Nanobody substitutions at the surface of a Desulfatirhabdium butyrativorans CULT domain-containing protein

Target sequence: MSMVSAADATALRLKGKPERFSDALLDPGIGVRRKRETASRKEPIRCVACREPVTEERYRIVVQDSHVHVFTNPYGIVFEIGCFELAPGCRLVGLHSDEFTWFAGFSWQIAVCCGCEGHLGWRFTSDIRVFWALVLDRLT

Starting nanobody (VHH) sequence: QVQLVESGGGLVQAEGSLRLSCLVSGDIFRYAFVGWYRQAPGKQREFVARITDSGSTSYADSVRGRFTISKDNSKKTLYLQMGSLQPEDTAVYYCRLLSYRAYWGQGTQVTVSS

The two are predicted to dock like this:
């Protein structure tokens, strides 16, 4: 049972200056290029812990010039996230917050796996846009 | 492809009622915020109402108490029930799905005669 408790939600708050990596910087020998090559189909992307389908390759998007971003939260936890237009296998927890948001103009909510409730990432919302940032090492 | 198709507009007398519908193709509907905007001739497009994926609603001050937004996820349909209509409600009404990209319907004309 890999659940993010309400007490653990504070540790998942956003903070820190974004470190940006283009797909090219992460490319040679890293699976990101392989995933792009297979994105022509409705191929599922699953929770690493419980195998619940979370999103699909076709939902990958580029936000602020990259699909992949690396951020550090206030507790020193480093997250490598991918950006997605839709994440049907996620459930949102908690209230919206804009504190220390990684994406200017967006508020965030914590997103957990529908299958096991393990932390998967965040949904970011502005007045005109919504997207999901999912922690890549928690997906397969 | 996400497509939004509005219907239900028309001509109505002042103090009348009208119900707008917006059919949305694709599963994205259940997980997005969806809303209504309107544009009167010579004016900028303005917010009317929005409903979130959890069902929370927001309204522009000019319509609060008179309009009701709702949705049916199984039918992938967004609704706007408009009551106590006044001539200043005359506009083209647009359905919008809030995603990373902007998704708009074609618009439906509502005309309120005095």
């Amino acid at each position: 049972m890999s659940m993010v408790s309400a007490a653990d939600a504070t540790a998942l708050r956003l903070k820190g200056k974004p470190e940006r990596f283009s797909d090219a910087l992460l490319d040679p020998g890293i699976g990101v290029r392989r995933k792009r090559e297979t994105a022509s189909r409705k191929e599922p992307i699953r929770c690493v812990a419980c195998r619940e389908p979370v999103t699909e390759e076709r939902y990958r998007i580029v936000v602020q010039d990259s699909h992949v971003h690396v951020f550090t939260n206030p507790y020193g936890i480093v997250f490598e996230i991918g950006c997605f237009e839709l994440a049907p296998g996620c459930r949102l927890v908690g209230l919206h917050s804009d504190e220390f948001t990684w994406f200017a103009g967006f508020s965030w909510q914590i997103a957990v796996c529908c299958g096991c409730e393990g932390h998967l990432g965040w949904r970011f919302t502005s007045d005109i846009r919504v997207f999901w940032a999912l922690v890549l090492d928690r997906l397969t | 492809q996400v497509q939004l198709v509005e219907s239900g507009g028309g001509l109505v007398q002042a103090e009348g009622s009208l119900r707008l519908s917006c059919l949305v193709s694709g599963d994205i509907f259940r997980y997005a915020f969806v809303g209504w905007y309107r544009q009167a001739p010579g004016k900028q497009r303005e917010f009317v109402a929005r409903i979130t994926d959890s069902g929370s609603t927001s309204y522009a001050d000019s319509v609060r108490g008179r309009f009701t937004i709702s949705k049916d996820n199984s039918k992938k349909t967004l609704y706007l029930q408009m009551g106590s209509l006044q001539p200043e409600d005359t506009a083209v009404y647009y359905c919008r799905l809030l995603s990373y990209r902007a998704y708009w319907g074609q618009g439906t004309q509502v005309t309120v005669s005095s």

The site on this CULT domain-containing protein comprises the strands and connecting loop from Arg123 to Trp132, together with Tyr59, Ile61 to Gln64, Glu85, Leu86, Pro88, Leu92 and Phe106. Numbering is sequential along each chain and follows no antibody scheme, and all substitutions are in the binder. Structures and binding changes alike are computational predictions, not experimental observations. Each variant is compared with the working design, the best one up to that point.

The first variant, Asp53Asn, removes a negative charge from CDR2 of the starting design, whose placement on the target is too uncertain to assign contacts. It ranks worse. Its own placement is also uncertain, so no structural reason can be given.

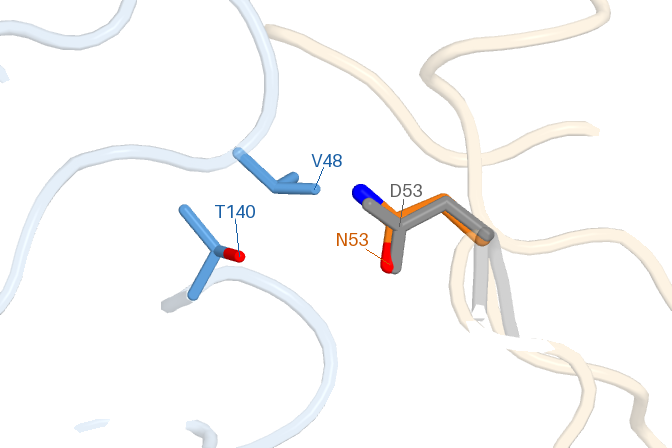
Asp53Asn with target Val48 and Thr140, the old binder overlaid on the new pose (in close-ups the old side chain is gray, the new one orange and target residues blue). Each close-up shows one of several predicted models, with close polar atoms joined by dashes; the text goes by what most predictions agree on, which may be fewer bonds.

Asp53Lys/Ser99Gly reverses that charge and removes a small polar side chain from CDR3. Predicted binding is reduced. There is still no reliable binding mode, and the effects of the two substitutions cannot be separated.

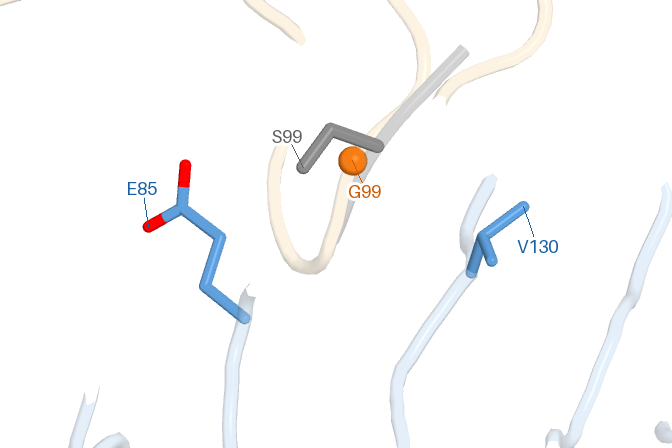
Ser99Gly with target Glu85 and Val130.

Ala32Leu enlarges a CDR1 side chain whose contacts are likewise unknown. The variant outperforms the starting design in silico and becomes the working design. The complex is now well defined, with Leu32 against target Leu86, Val130 and Trp132. Leucine probably reaches a hydrophobic patch that alanine is too short to cover.

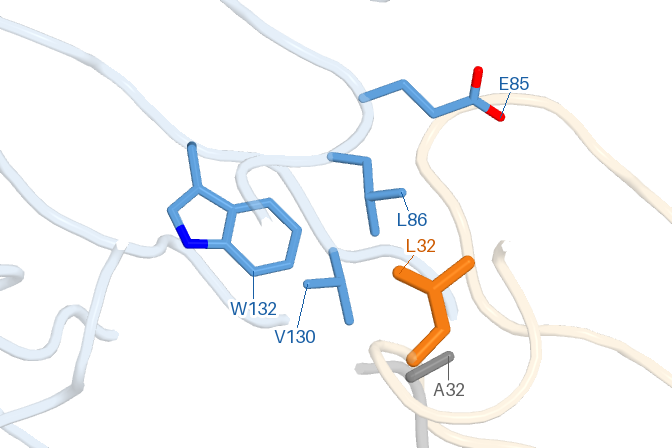
Ala32Leu with target Glu85, Leu86, Val130 and Trp132.

Tyr31Arg replaces the neighboring CDR1 ring, which rests on target Leu86 and Pro88. It ranks far worse, and the binder can no longer be placed reliably. A flexible, charged side chain is probably a poor match for these nonpolar residues.

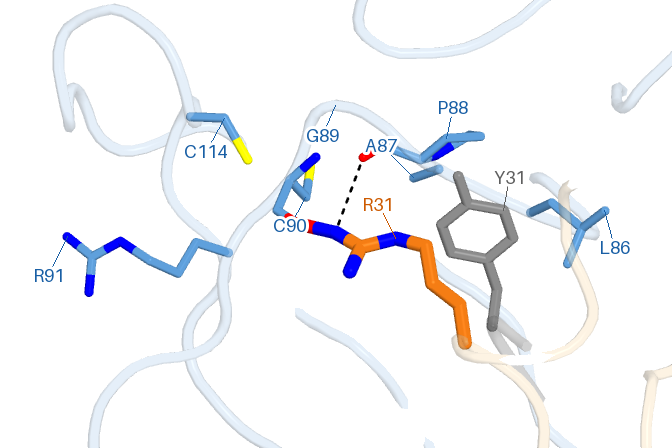
Tyr31Arg with target Leu86 through Arg91 and Cys114.

Ile28Trp puts a large aromatic group at a CDR1 position that touches target Tyr59 and Leu86. The substitution is predicted to improve binding and is carried forward. Trp28 keeps these partners and also reaches target Glu85, suggesting that a longer side chain covers this surface better. Elsewhere, binder Tyr100 gains a hydrogen bond to target Arg129, while binder Arg101 loses its packing against Glu85.

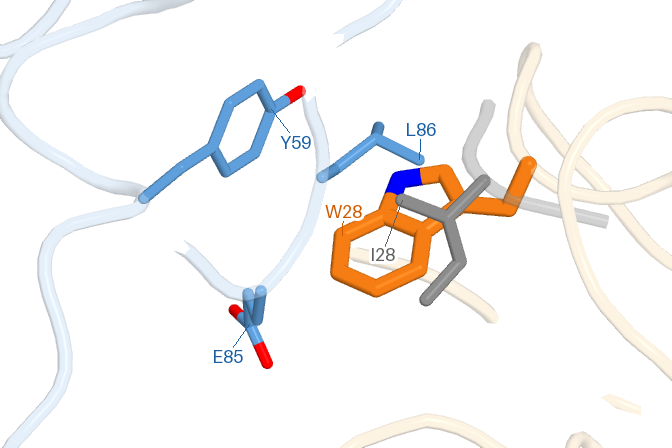
Ile28Trp with target Tyr59, Glu85 and Leu86.

Leu32Phe/Phe33Pro alters adjacent CDR1 residues: Leu32 sits on target Leu86, Val130 and Trp132, and Phe33 on target Thr125 and Val130. The pair underperforms in silico. Phe32 retains the leucine's partners, but Pro33 touches only Val130, and binder Tyr100 loses its hydrogen bond to target Arg129. Crowding by the new ring or backbone restriction by proline could be responsible.

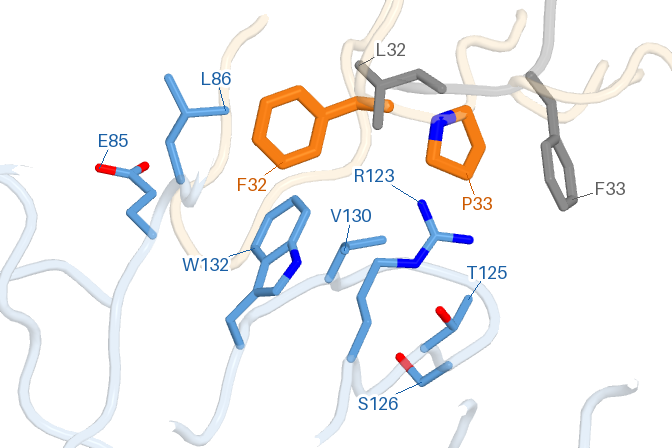
Leu32Phe/Phe33Pro with target residues including Leu86, Thr125, Val130 and Trp132.

Arg101Gly removes the CDR3 side chain that forms a salt bridge with target Glu85. Predicted binding is greatly reduced, and no dependable binding mode remains. The charge pair probably helps anchor CDR3, although the added flexibility of glycine may also contribute.

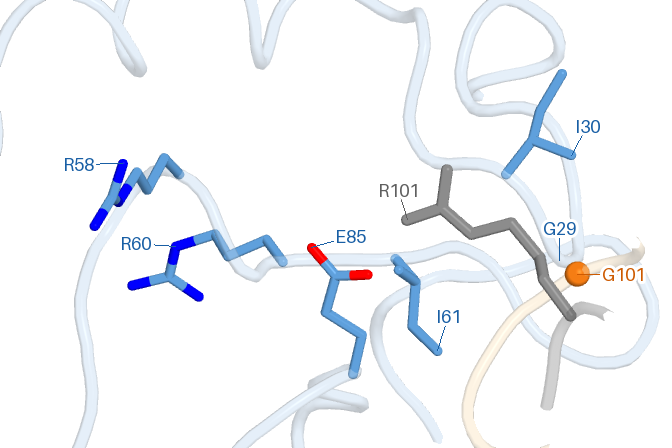
Arg101Gly with target residues including Arg58, Arg60, Ile61 and Glu85.

Asp53Gly returns to CDR2, where the aspartate of the working design forms a salt bridge with target Arg123. This variant ranks far worse. Its position on the target becomes uncertain, consistent with the carboxylate helping to hold the binder in place.

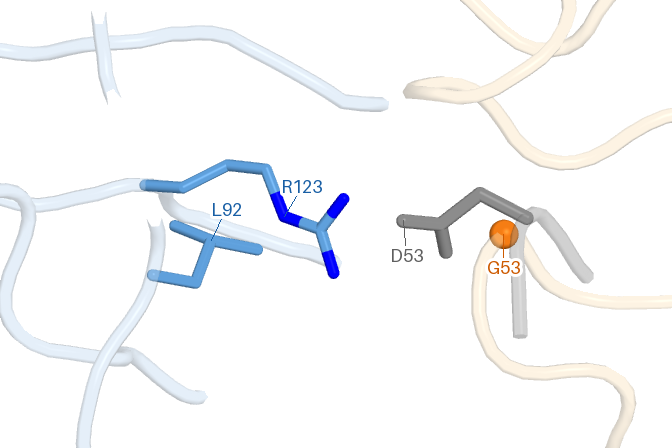
Asp53Gly with target Leu92 and Arg123.

Asp53Ile exchanges the same partner of target Arg123 for a branched hydrophobic residue. It is expected to reduce affinity sharply, and the complex is again poorly defined. Bulk does not appear to replace the charge. Asparagine also ranks worse in the starting background despite its similar shape, which supports a preference for an acidic group here.

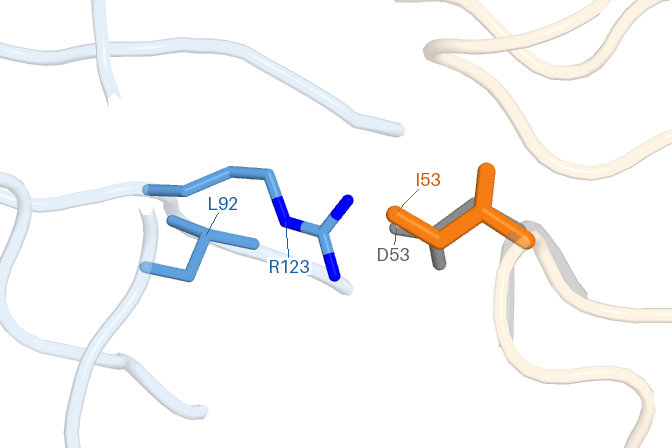
Asp53Ile with target Leu92 and Arg123, the variant overlaid on the earlier design's pose.

Phe33Gly strips away the CDR1 ring that lies against target Thr125 and Val130. Predicted binding is essentially unchanged, and the working design keeps Phe33. Gly33 makes no persistent contact. Binder Leu98 gains a main-chain hydrogen bond with target Val130, while binder Ser99 and Tyr100 lose hydrogen bonds to target Glu85 and Arg129, respectively. The ring seems dispensable, so its loss alone is unlikely to explain Leu32Phe/Phe33Pro.

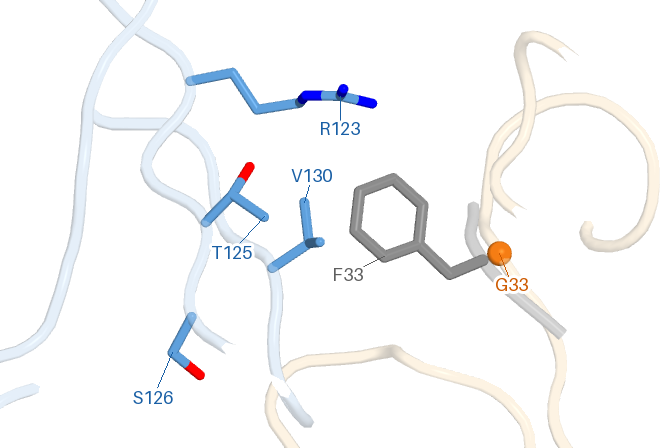
Phe33Gly with target Arg123, Thr125, Ser126 and Val130.

Tyr31Asn places a short amide where the CDR1 tyrosine covers target Leu86 and Pro88. It is predicted to impair binding. Asn31 reaches only Pro88, and binder Leu32 loses contact with target Val130 and Trp132, although binder Trp28 gains a hydrogen bond to target Tyr59. Together with Tyr31Arg, this suggests that the ring both covers nonpolar surface and helps seat its neighbor.

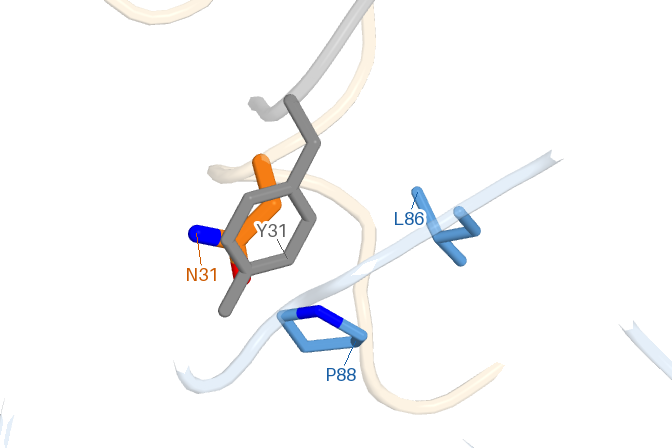
Tyr31Asn with target Leu86 and Pro88.

Arg50Lys/Tyr100Ile spans CDR2 and CDR3. Arg50 donates a hydrogen bond to the backbone of target Asp127. Tyr100 lies among target Ile61, Val63, Arg129 and Phe131, hydrogen bonds to Arg129 and pairs its main chain with that of target Val130. The variant underperforms in silico by a wide margin. Lys50 preserves the bond to Asp127. Ile100 keeps most of the tyrosine's contacts, but trades Val63 for target Val32 and bonds to Arg129 through its backbone, while binder Arg101 picks up target Arg34. Isoleucine may fill the space less well than an aromatic ring, but a cost from the lysine cannot be excluded.

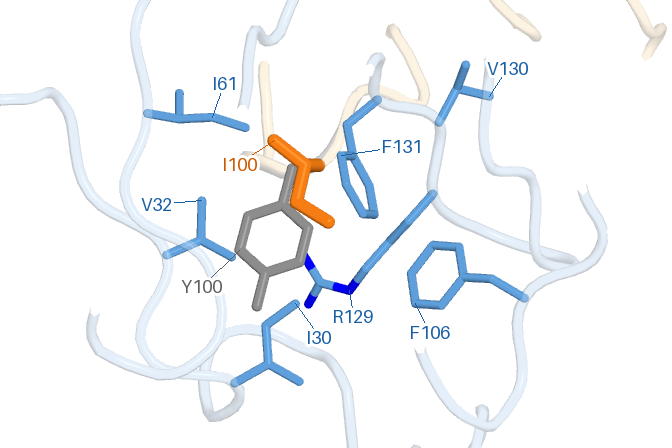
Tyr100Ile with target residues including Val32, Ile61, Arg129 and Phe131, the old binder overlaid on the new pose.

Leu98Ile/Tyr103Phe makes two conservative changes in CDR3, where Leu98 touches target Ile128 and Tyr103 hydrogen bonds to target Glu85. Predicted binding is greatly improved, and both substitutions enter the working design. Ile98 contacts target Arg129 as well as Ile128, whereas Phe103 has no lasting target contact. Binder Arg50 gains packing and a salt bridge with target Asp127. Binder Ser99 loses a hydrogen bond to Glu85 but gains main-chain pairing with target Val130. The binder may settle more closely along this stretch of the target, though neither substitution can be credited alone.

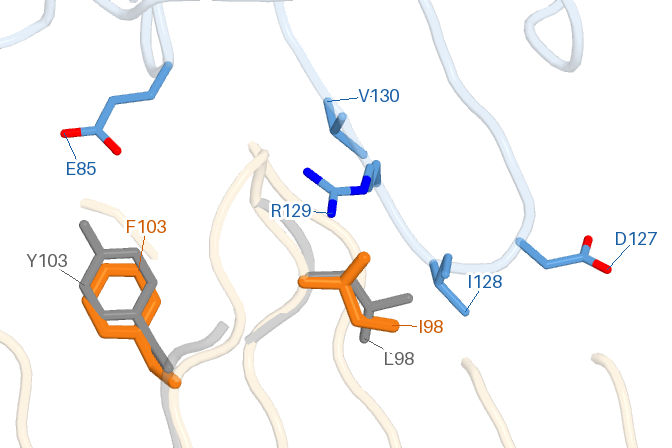
Leu98Ile/Tyr103Phe with target Glu85 and Asp127 through Val130.

Ser99Thr adds a methyl group to the CDR3 serine, which hydrogen bonds to the backbone of target Glu85 and pairs with the main chain of target Val130. The variant ranks far worse. Thr99 keeps the Val130 pairing but not the Glu85 bond, and binder Arg50 no longer packs against target Asp127. There is probably too little room here for a branched side chain.

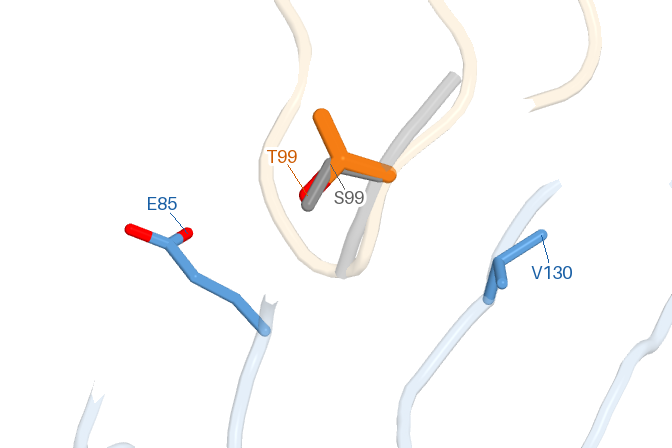
Ser99Thr with target Glu85 and Val130.

Ser99Phe introduces an aromatic ring at the same position between target Glu85 and Val130. It is predicted to impair binding severely. The binder's placement becomes unreliable, which fits the inference that this space accepts only a small residue.

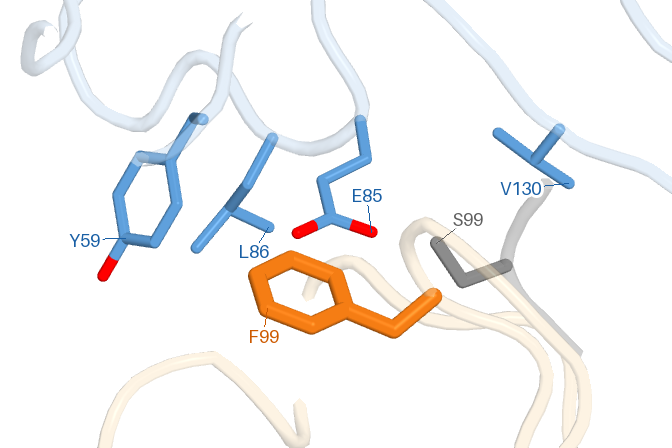
Ser99Phe with target Tyr59, Glu85, Leu86 and Val130, the variant overlaid on the earlier design's pose.

Trp28Met substitutes a flexible chain for the CDR1 ring that contacts target Tyr59, Glu85 and Leu86. It ranks about the same, and Trp28 is retained. Met28 touches Glu85 and Leu86 but not Tyr59. Methionine and tryptophan both reach Glu85, unlike isoleucine, so reach may matter more than aromaticity. Binder Ser99 also loses its bond to the Glu85 backbone without evident cost, suggesting that Ser99Thr suffers more from its shape than from losing that bond.

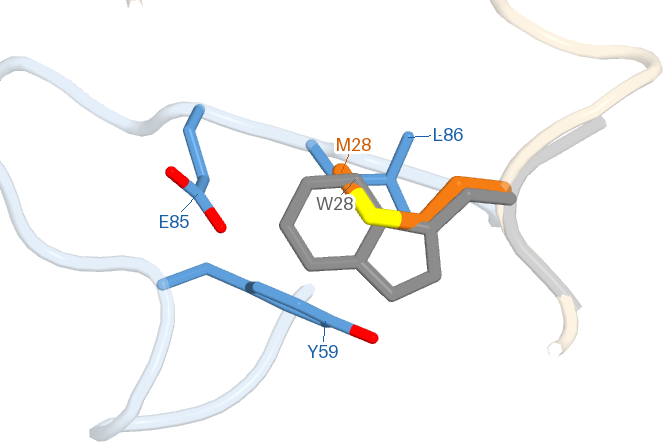
Trp28Met with target Tyr59, Glu85 and Leu86.

The best design overall is Ile28Trp/Ala32Leu/Leu98Ile/Tyr103Phe. It ranks far better than the starting nanobody, and its interface is predicted with confidence.

Final sequence: QVQLVESGGGLVQAEGSLRLSCLVSGDWFRYLFVGWYRQAPGKQREFVARITDSGSTSYADSVRGRFTISKDNSKKTLYLQMGSLQPEDTAVYYCRLISYRAFWGQGTQVTVSS

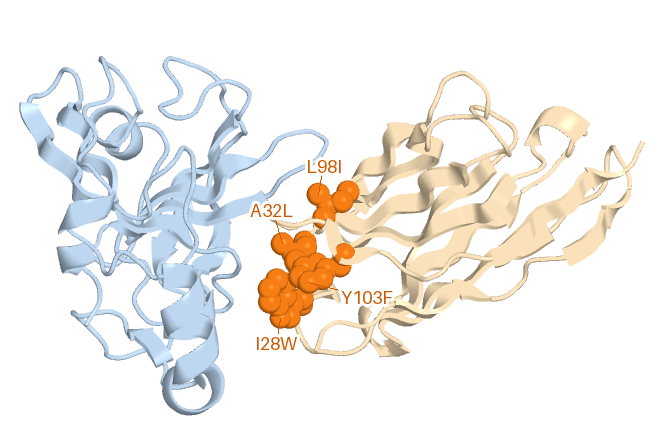
The final complex, with the target pale blue, the binder pale orange and the side chains that differ from the start as orange spheres.

Against this target, the predictions favor a CDR1 that covers the nonpolar surface around target Leu86. That means a long side chain such as tryptophan or methionine at binder position 28, tyrosine at 31 over target Pro88, and leucine at 32 against target Val130 and Trp132. The ring at binder position 33 appears optional. In CDR3 they favor a small serine at 99 and main-chain pairing of positions 99 and 100 with target Val130. Binder Ile98 with Phe103 is favored as a pair, and the case for keeping Tyr100 and Arg50 likewise rests on a joint change.

Around this core, the favored design matches the target's charges: binder Asp53 with target Arg123, binder Arg101 with target Glu85, and binder Arg50 with target Asp127. Binder Arg96 also contacts target Ile128 but is untested. The predictions disfavor removing the charge at binder position 53 or 101, placing arginine or asparagine at 31, enlarging residue 99, and combining phenylalanine at 32 with proline at 33.